Nanobody mutations at the surface of ribonuclease VapC

The target is ribonuclease VapC from Candidatus Woesearchaeota archaeon: MKQTDIKCLDSSVWLAYFLEESIEAKKIIEGDDIIVISTLSLFEIKKRILLMKKDPLPALQFAKQRSKILAPGQIITEKAAEISVENKLGAIDSLIYATAEFSKAELITGDNDFRGLQNVKIIA

The starting nanobody is: QVQLVESGGGLVQAGGSLRLSCAASGSISSFPWMGWYRQAPGKQRELVAAILLGKDINYADSVKGRFTLSRDNAKNTVYLQMNSLKPEDTAVYYCNVNSGLGYWGQGTQVTVSS

Backbone model:
């Protein structure tokens, strides 16, 4: 009867979780929602952890094991271009938003660049 | 701060078994991530087995059916039971716990002779 919500989490939320900086990220990640992650967010997570001079392997495996992984194909990529123009959103953010839209997921993000877009929850 | 001590490594002949232990200085029941990794000479560290949120266990394809990950919350210890060992399993085995940027142990050597 009860349906689990689908959430798309970007790298800002994942990094806040791994750094233990967000109670809300913790509630979502450790809860029962279906989580979607873009391969672009995996790129950003790995890059950020490498810049911190740490081993990214456990965090990447955690995020992948917890999530359904999507790479942008033709449909997502072409829709992201429209989203980018309509909302003056950068390429990576547009692809991530399009991934969330394709998955019928609420986008969870700590990035204020997504303000005003439908089905976005910005967390502190 | 959590301290980890891996143990149980050693020299074993192919086809043999070993049980690795990772003892934590604090309670492991609340850790969202507990995993075993290994690094062979000249290779990158790779996942062997991990448990997510106390229930979702993932094994590397190369060890499925041979290795079993388990935990004992009363002893704050994570185990890796390794059966049907092959020379290719020779590596230093590392434990990692917590939320993915967590804590690493010092490693325990496993050597499988042919």
């Amino acid at each position: 009867m009860k349906q689990t919500d689908i959430k798309c989490l970007d790298s800002s939320v994942w990094l806040a979780y791994f750094l233990e900086e967000s109670i809300e990220a913790k509630k979502i990640i450790e809860g029962d929602d279906i989580i979607v992650i873009s391969t672009l967010s995996l790129f950003e997570i790995k890059k950020r952890i490498l810049l911190m001079k740490k081993d990214p392997l456990p965090a990447l495996q955690f995020a992948k094991q917890r999530s359904k992984i999507l790479a942008p194909g033709q449909i997502i990529t072409e829709k992201a271009a429209e989203i980018s123009v309509e909302n003056k959103l950068g390429a990576i953010d547009s692809l991530i938003y399009a991934t969330a839209e394709f998955s019928k997921a609420e986008l969870i993000t700590g990035d204020n660049d997504f303000r005003g877009l439908q089905n976005v929850k910005i967390i502190a | 701060q959590v301290q980890l001590v891996e143990s149980g490594g050693g020299l074993v002949q192919a086809g043999g078994s070993l049980r690795l232990s990772c003892a934590a200085s604090g309670s492991i029941s609340s850790f969202p991530w507990m995993g075993w990794y290994r690094q062979a000479p000249g290779k990158q560290r790779e996942l062997v087995a991990a448990i997510l949120l106390g229930k979702d266990i993932n094994y590397a394809d190369s060890v499925k059916g041979r290795f079993t990950l388990s935990r004992d919350n009363a002893k704050n210890t994570v185990y890796l039971q390794m059966n049907s060992l092959k020379p290719e399993d020779t590596a230093v085995y590392y434990c990692n716990v917590n939320s993915g940027l967590g804590y690493w142990g010092q490693g325990t050597q496993v050597t499988v002779s042919s």

The site is mostly helical. The nanobody's CDR1 and CDR2 loops gather around target Gln61, Phe62, Gln65 and Arg66, while CDR3 reaches a hydrophobic patch of target Phe18, Leu19 and Ile49. The framework covers target Leu57 and Pro58, and its Arg45 forms a salt bridge with target Asp55.

All structures and changes in binding here are predictions, not measurements. Numbering is sequential along each chain, and residues belong to the nanobody unless marked as the target's. Each candidate is made from, and compared with, the parent sequence, meaning the best design so far.

Q: What does L52R/G100D, adding charges to CDR2 and CDR3, do?

A: Computed binding goes down sharply. In the parent sequence, Leu52 lies against target Phe62, Gln65 and Arg66, and Gly100 grazes target Phe18, Pro58 and Ala59. The candidate cannot be placed reliably on the target. Charge may suit these partly hydrophobic surroundings badly, but neither mutation is tested alone.

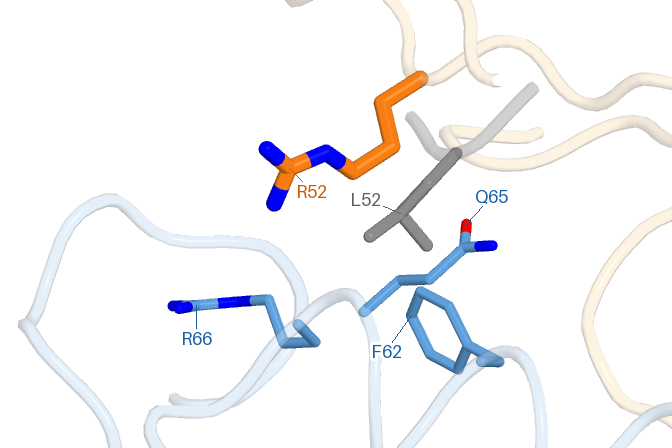
L52R beside target Phe62, Gln65 and Arg66, with the old side chain gray, the new one orange and target residues blue. Here and below, any dashes link polar atoms that lie close in one sampled model; the description keeps to bonds found in a majority of the models.

Q: How does L53N in CDR2 fare?

A: It is a poorer predicted binder. Leu53 rests on target Glu30, whereas the polar Asn53 finds no lasting partner. Trp33 gains a hydrogen bond to target Gln65, but Pro32 leaves target Phe62, and the lost packing probably matters more.

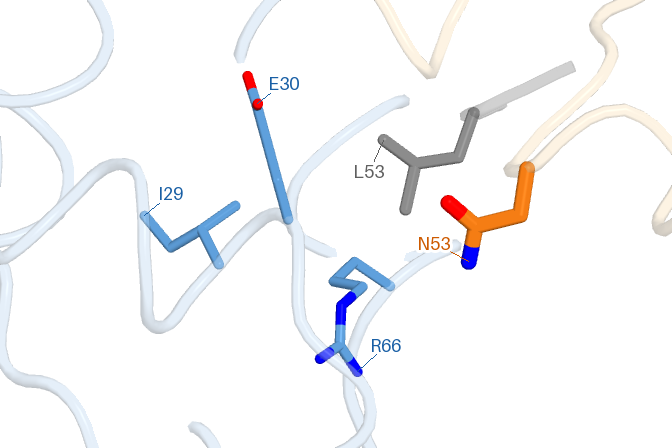
L53N near target Ile29, Glu30 and Arg66.

Q: What happens with P32W/D56T, in CDR1 and CDR2?

A: The candidate is predicted to bind much more weakly. Originally Pro32 meets target Phe62, and the Asp56 backbone hydrogen-bonds to target Gln65. No dependable binding geometry emerges afterward. Tryptophan may be too bulky to replace proline, though either mutation could be responsible.

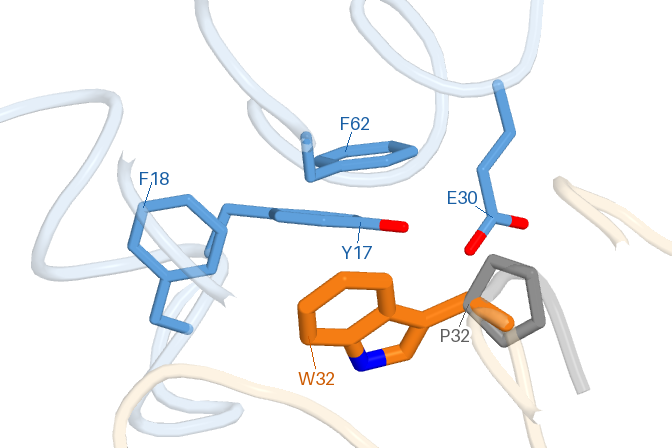
P32W with target Tyr17, Phe18, Glu30 and Phe62.

Q: What is the effect of N96H in CDR3?

A: Computed binding goes up, and this candidate becomes the parent sequence. Like asparagine, His96 contacts target Pro58, but its flat ring may fit the proline more fully. Nearby, framework Tyr37 gains a hydrogen bond to target Gln61.

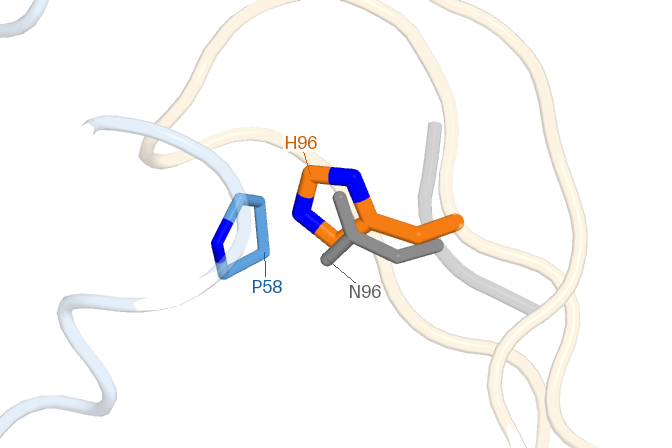
N96H next to target Pro58.

Q: How does L101Y in CDR3 compare?

A: It is inferior by the score. Both side chains touch target Phe18, Leu19 and Ile49, and tyrosine trades target Lys54 for target Met52. These similar contacts explain little, although the hydroxyl may be costly to bury in a hydrophobic patch.

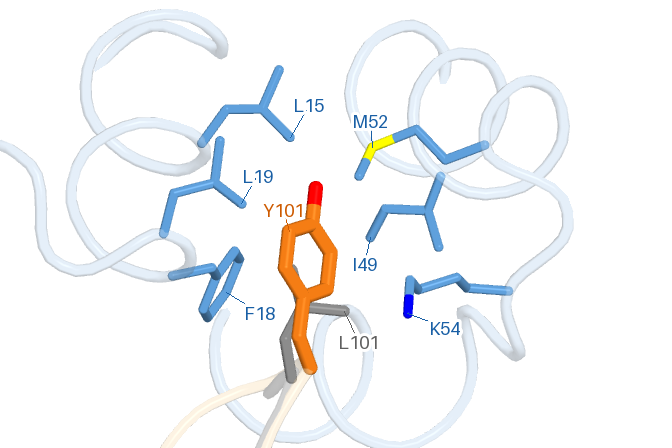
L101Y among target Phe18, Leu19, Ile49, Met52 and Lys54.

Q: What comes of A50V/N98S, in CDR2 and CDR3?

A: Computed binding is about unchanged, so the parent sequence stays. Position 50 only brushes target Gln65 as either alanine or valine. Ser98 gives up Asn98's faint contact with target Glu20 and Phe62. A new backbone hydrogen bond between Gly100 and target Ala59 may offset Leu101's lost packing against target Phe18.

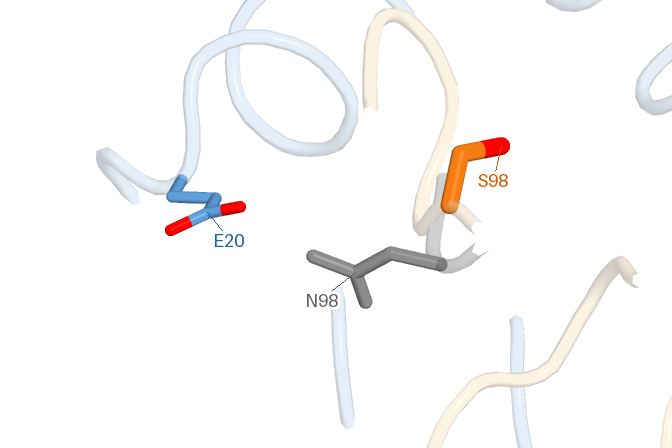
N98S near target Glu20.

Q: What about I57R/S99V, in the same loops?

A: The candidate is predicted to bind more weakly. Arg57 loses isoleucine's light touch on target Gln65. Ser99 skims target Phe18 and Glu20, and Val99 only the latter. The cost may be indirect, since the Arg45 salt bridge and the Asp56 backbone bond to target Gln65 both disappear.

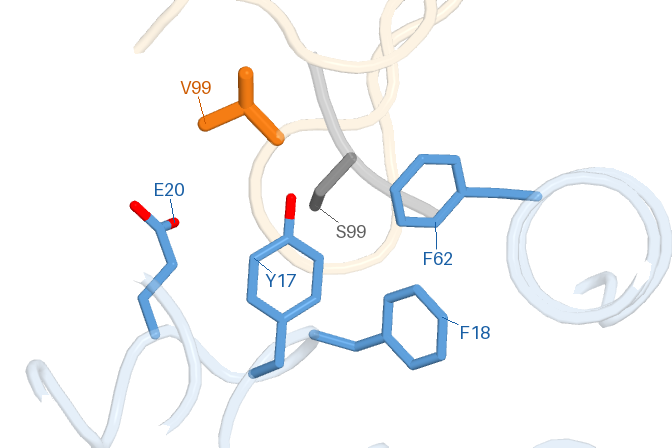
S99V with target Tyr17, Phe18, Glu20 and Phe62.

Q: What does W33Y, exchanging aromatic side chains in CDR1, do?

A: It gives a better predicted binder and is carried forward. Trp33 lies across target Gln61, Phe62 and Gln65. Tyr33 keeps the packing against target Gln61 and Phe62 and hydrogen-bonds to target Gln65, so a smaller ring with a polar tip seems to suit this mixed surface. Elsewhere, Ser99 gains contact with target Tyr17, while Tyr37 loses its bond to target Gln61.

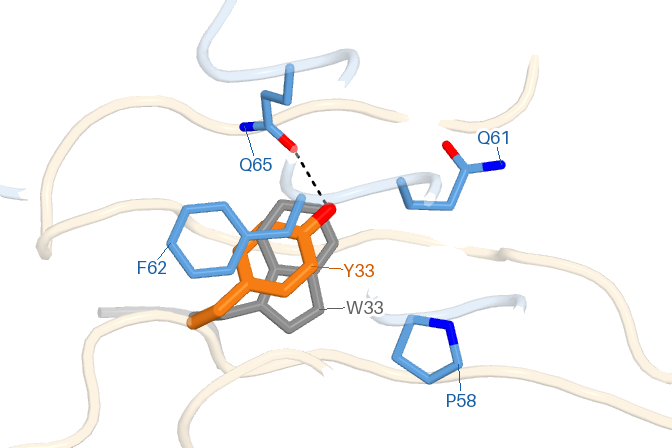
W33Y beside target Pro58, Gln61, Phe62 and Gln65.

Q: How does S99I in CDR3 fare?

A: Computed binding goes down. Ser99 now nestles against target Tyr17 and Phe18, hydrogen-bonding to the latter's backbone. Ile99 merely grazes target Glu20, Asn98 loses its hydrogen bond to that residue, and Leu47 leaves target Gln61. Like valine earlier, isoleucine is branched and lacks a hydroxyl, which probably suits this polar spot poorly.

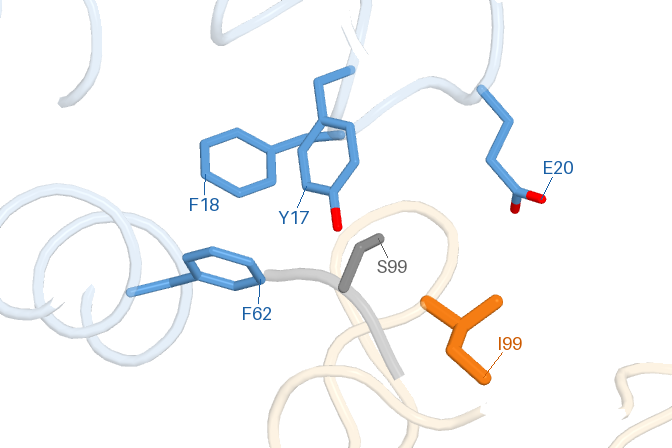
S99I near target Tyr17, Phe18, Glu20 and Phe62.

Q: What does L101Y do with Tyr33 in place?

A: The candidate is again a poorer predicted binder. Leu101 sits against target Phe18, Leu19, Ile49 and Lys54, but Tyr101 only skims target Phe18 and Leu19. Asn98 and Ser99 lose their hydrogen bonds to the target, suggesting that tyrosine unsettles the surrounding loop.

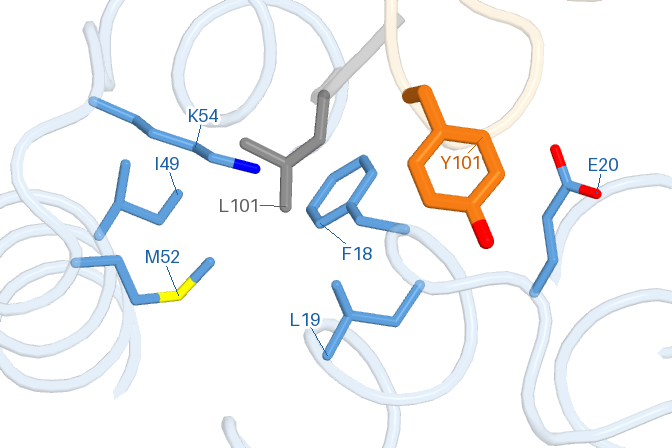
L101Y with target Phe18, Leu19, Glu20, Ile49, Met52 and Lys54.

Q: What follows from I57A, which shortens a CDR2 side chain?

A: The candidate is inferior by the score. Either residue makes only marginal contact with target Gln65, so direct contact does not explain it. Tyr33 loses its hydrogen bond to target Gln65 and Ser99 its hold on target Phe18, hinting that Ile57 supports the nanobody's overall fit.

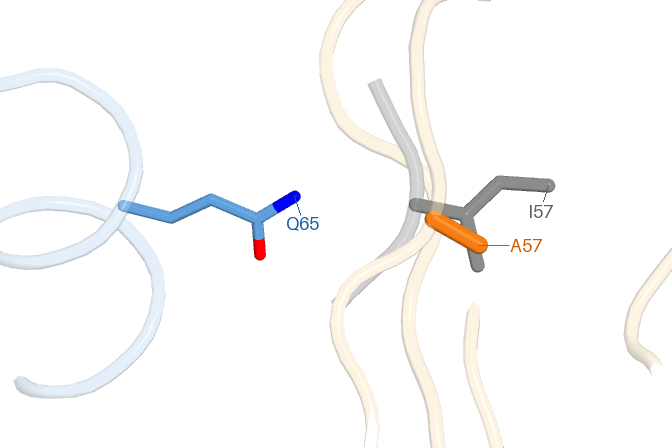
I57A near target Gln65.

Q: How does N98M/L101F in CDR3 compare?

A: It is predicted to bind more tightly and becomes the parent sequence. Asn98 hydrogen-bonds to target Glu20, whereas Met98 settles among target Phe18, Pro58, Ala59 and Phe62. Phe101 keeps leucine's partners and adds target Met52, without tyrosine's hydroxyl. Ser99 turns from target Tyr17 and Phe18 to hydrogen-bond with target Glu20. Broader hydrophobic coverage is the likely benefit, but the credit belongs to the pair.

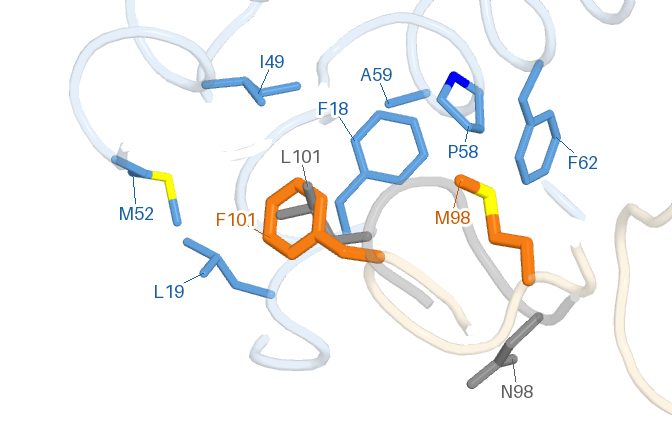
N98M/L101F among target Phe18, Leu19, Ile49, Met52, Pro58, Ala59 and Phe62.

Q: What happens with G100Y/F101D, which shifts the aromatic ring one position back?

A: Computed binding goes down steeply. Gly100 scarcely meets the target, while Tyr100 covers target Phe18, Leu19 and Met52 and makes a backbone hydrogen bond with the first. Asp101, however, abandons the hydrophobic patch and only brushes target Lys54. Pro32 also leaves target Glu30, and Ser99 loses its bond to target Glu20. The new ring apparently cannot stand in for Phe101.

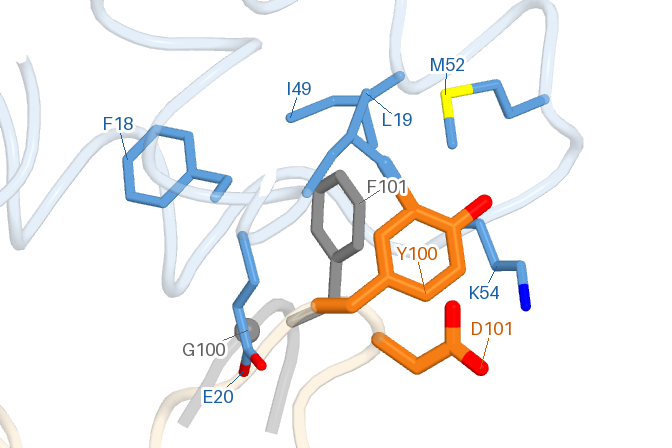
G100Y/F101D with target Phe18, Leu19, Glu20, Ile49, Met52 and Lys54.

Q: What is the effect of P32A/Y33W in CDR1?

A: The candidate is a far poorer predicted binder. Ala32 keeps proline's contact with target Phe62 but not target Glu30. Trp33 packs much as tyrosine does, without the hydrogen bond to target Gln65. Tyr37 engages target Gln61, but the Arg45 salt bridge and Asp56 backbone bond vanish. This agrees with the earlier preference for Tyr33, and losing proline's rigidity may add to the cost.

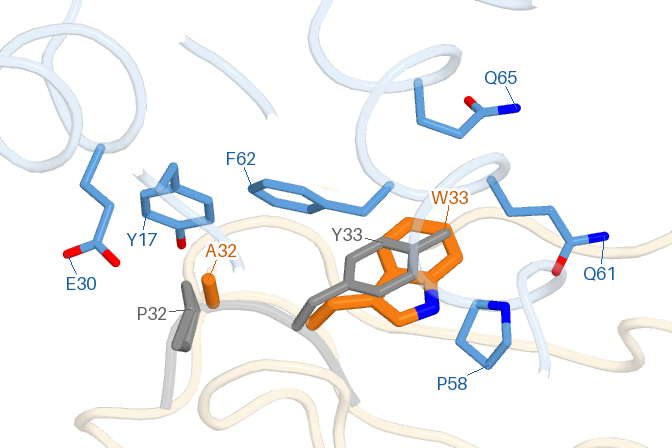
P32A/Y33W beside target Glu30, Gln61, Phe62 and Gln65.

Q: What does A50Y, enlarging a CDR2 side chain, do?

A: The candidate is predicted to bind far more weakly. Ala50 hardly reaches target Gln65, whereas Tyr50 presses against it and forms a hydrogen bond. Leu53, Gly100 and Trp104 also gain contacts. Yet Tyr33 loses its own bond to target Gln65, Tyr37 leaves target Pro58, and the Arg45 salt bridge breaks. Valine is tolerated here alongside N98S, so the much larger ring probably shifts the nanobody.

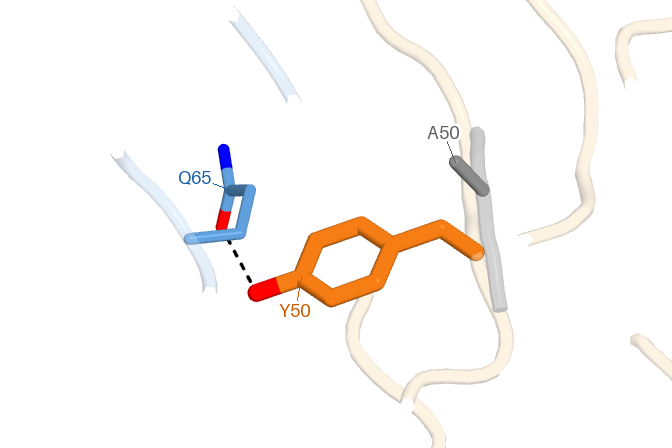
A50Y next to target Gln65.

Q: How does I57N/N58D in CDR2 fare?

A: It is far inferior by the score. Asn57 loses isoleucine's slight contact with target Gln65, while Asp58 rests on that residue as Asn58 does. Target Glu20 bonds to the Gly100 backbone in place of Ser99, Tyr37 leaves target Pro58, and the Arg45 salt bridge is lost. A supporting role for Ile57 fits again, although the added charge may contribute.

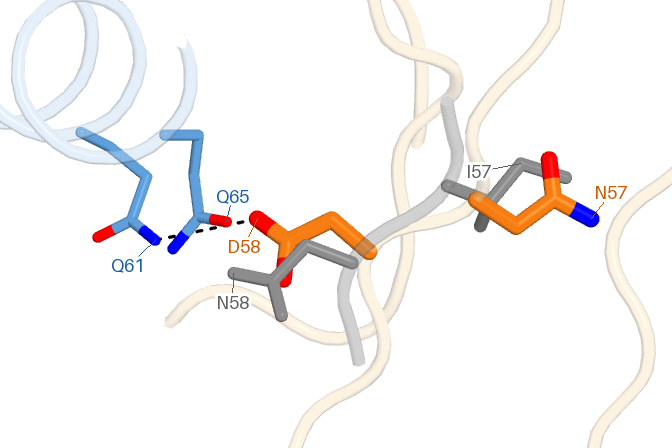
I57N/N58D near target Gln61 and Gln65.

Q: What comes of S99K/G100R, which adds positive charge to CDR3?

A: Computed binding goes down greatly. Lys99 replaces serine's hydrogen bond to target Glu20 with a salt bridge, and Arg100 leans on the same residue, which glycine only grazes. Meanwhile Pro32 leaves target Glu30, and Tyr37 moves from target Pro58 to target Gln61. Charge pairing may not repay the disruption of fitting these long side chains.

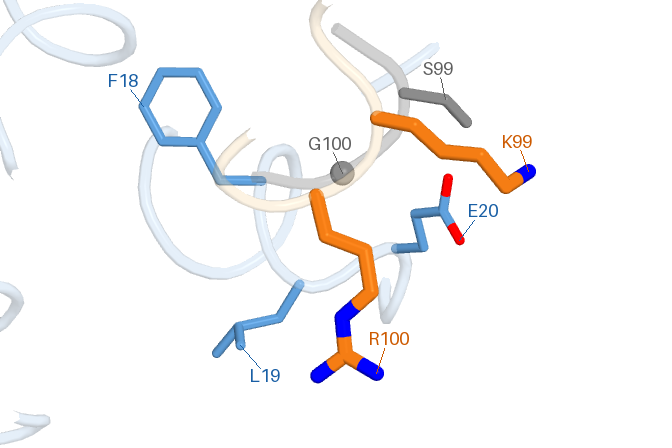
S99K/G100R with target Phe18, Leu19 and Glu20.

Q: What about Y33H/G100T, in CDR1 and CDR3?

A: It is a much poorer predicted binder. His33 retains tyrosine's packing on target Gln61 and Phe62 and its hydrogen bond to target Gln65, but no longer packs against that last residue. Thr100 adds hydrogen bonding to target Glu20, while the Arg45 salt bridge disappears. The smaller ring, the loss of glycine's flexibility, or both could be responsible.

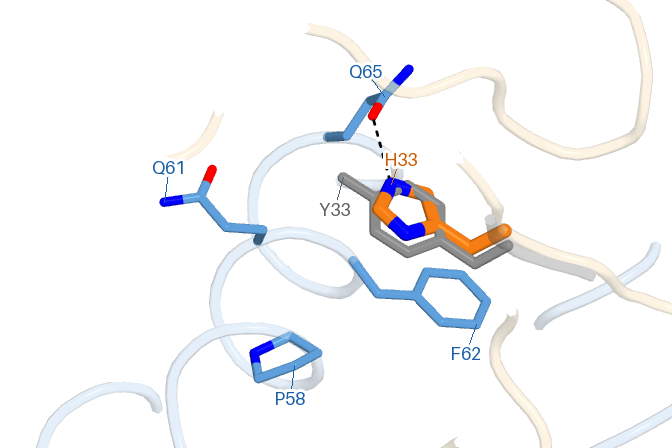
Y33H beside target Pro58, Gln61, Phe62 and Gln65.

The best design overall carries W33Y/N96H/N98M/L101F. It is predicted to bind much more tightly than the starting nanobody, with a confidently modelled interface. Its sequence is: QVQLVESGGGLVQAGGSLRLSCAASGSISSFPYMGWYRQAPGKQRELVAAILLGKDINYADSVKGRFTLSRDNAKNTVYLQMNSLKPEDTAVYYCHVMSGFGYWGQGTQVTVSS

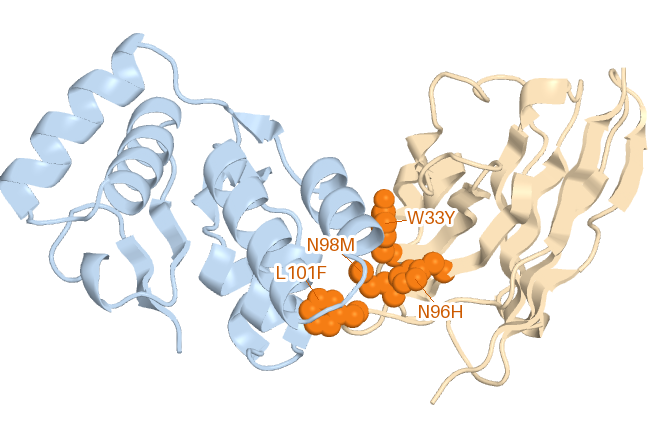
The final complex, with the target pale blue, the nanobody pale orange and side chains that differ from the start as orange spheres.

Against this target, the predictions favor hydrophobic side chains in CDR3: Met98 between target Phe18 and Phe62, together with Phe101 on the patch around target Leu19, Ile49 and Met52. They also favor His96 against target Pro58, a small polar Ser99 beside target Glu20, and Tyr33, which combines aromatic packing with a hydrogen bond to target Gln65. Pro32, Leu52 and Leu53 supply nonpolar contact around target Glu30 and Phe62. The framework contributes Tyr37 and Trp104 on target Pro58, along with the salt bridge from Arg45 to target Asp55, whose loss repeatedly accompanies weaker computed binding.

The predictions disfavor tyrosine at nanobody positions 50 and 101, asparagine at 53, branched hydrophobic residues at 99, and removal of Ile57. Pro32 and Gly100 also look worth keeping, and added charges worth avoiding, though that evidence comes only from paired mutations. A new hydrogen bond or salt bridge is no assurance of tighter predicted binding when established contacts elsewhere give way.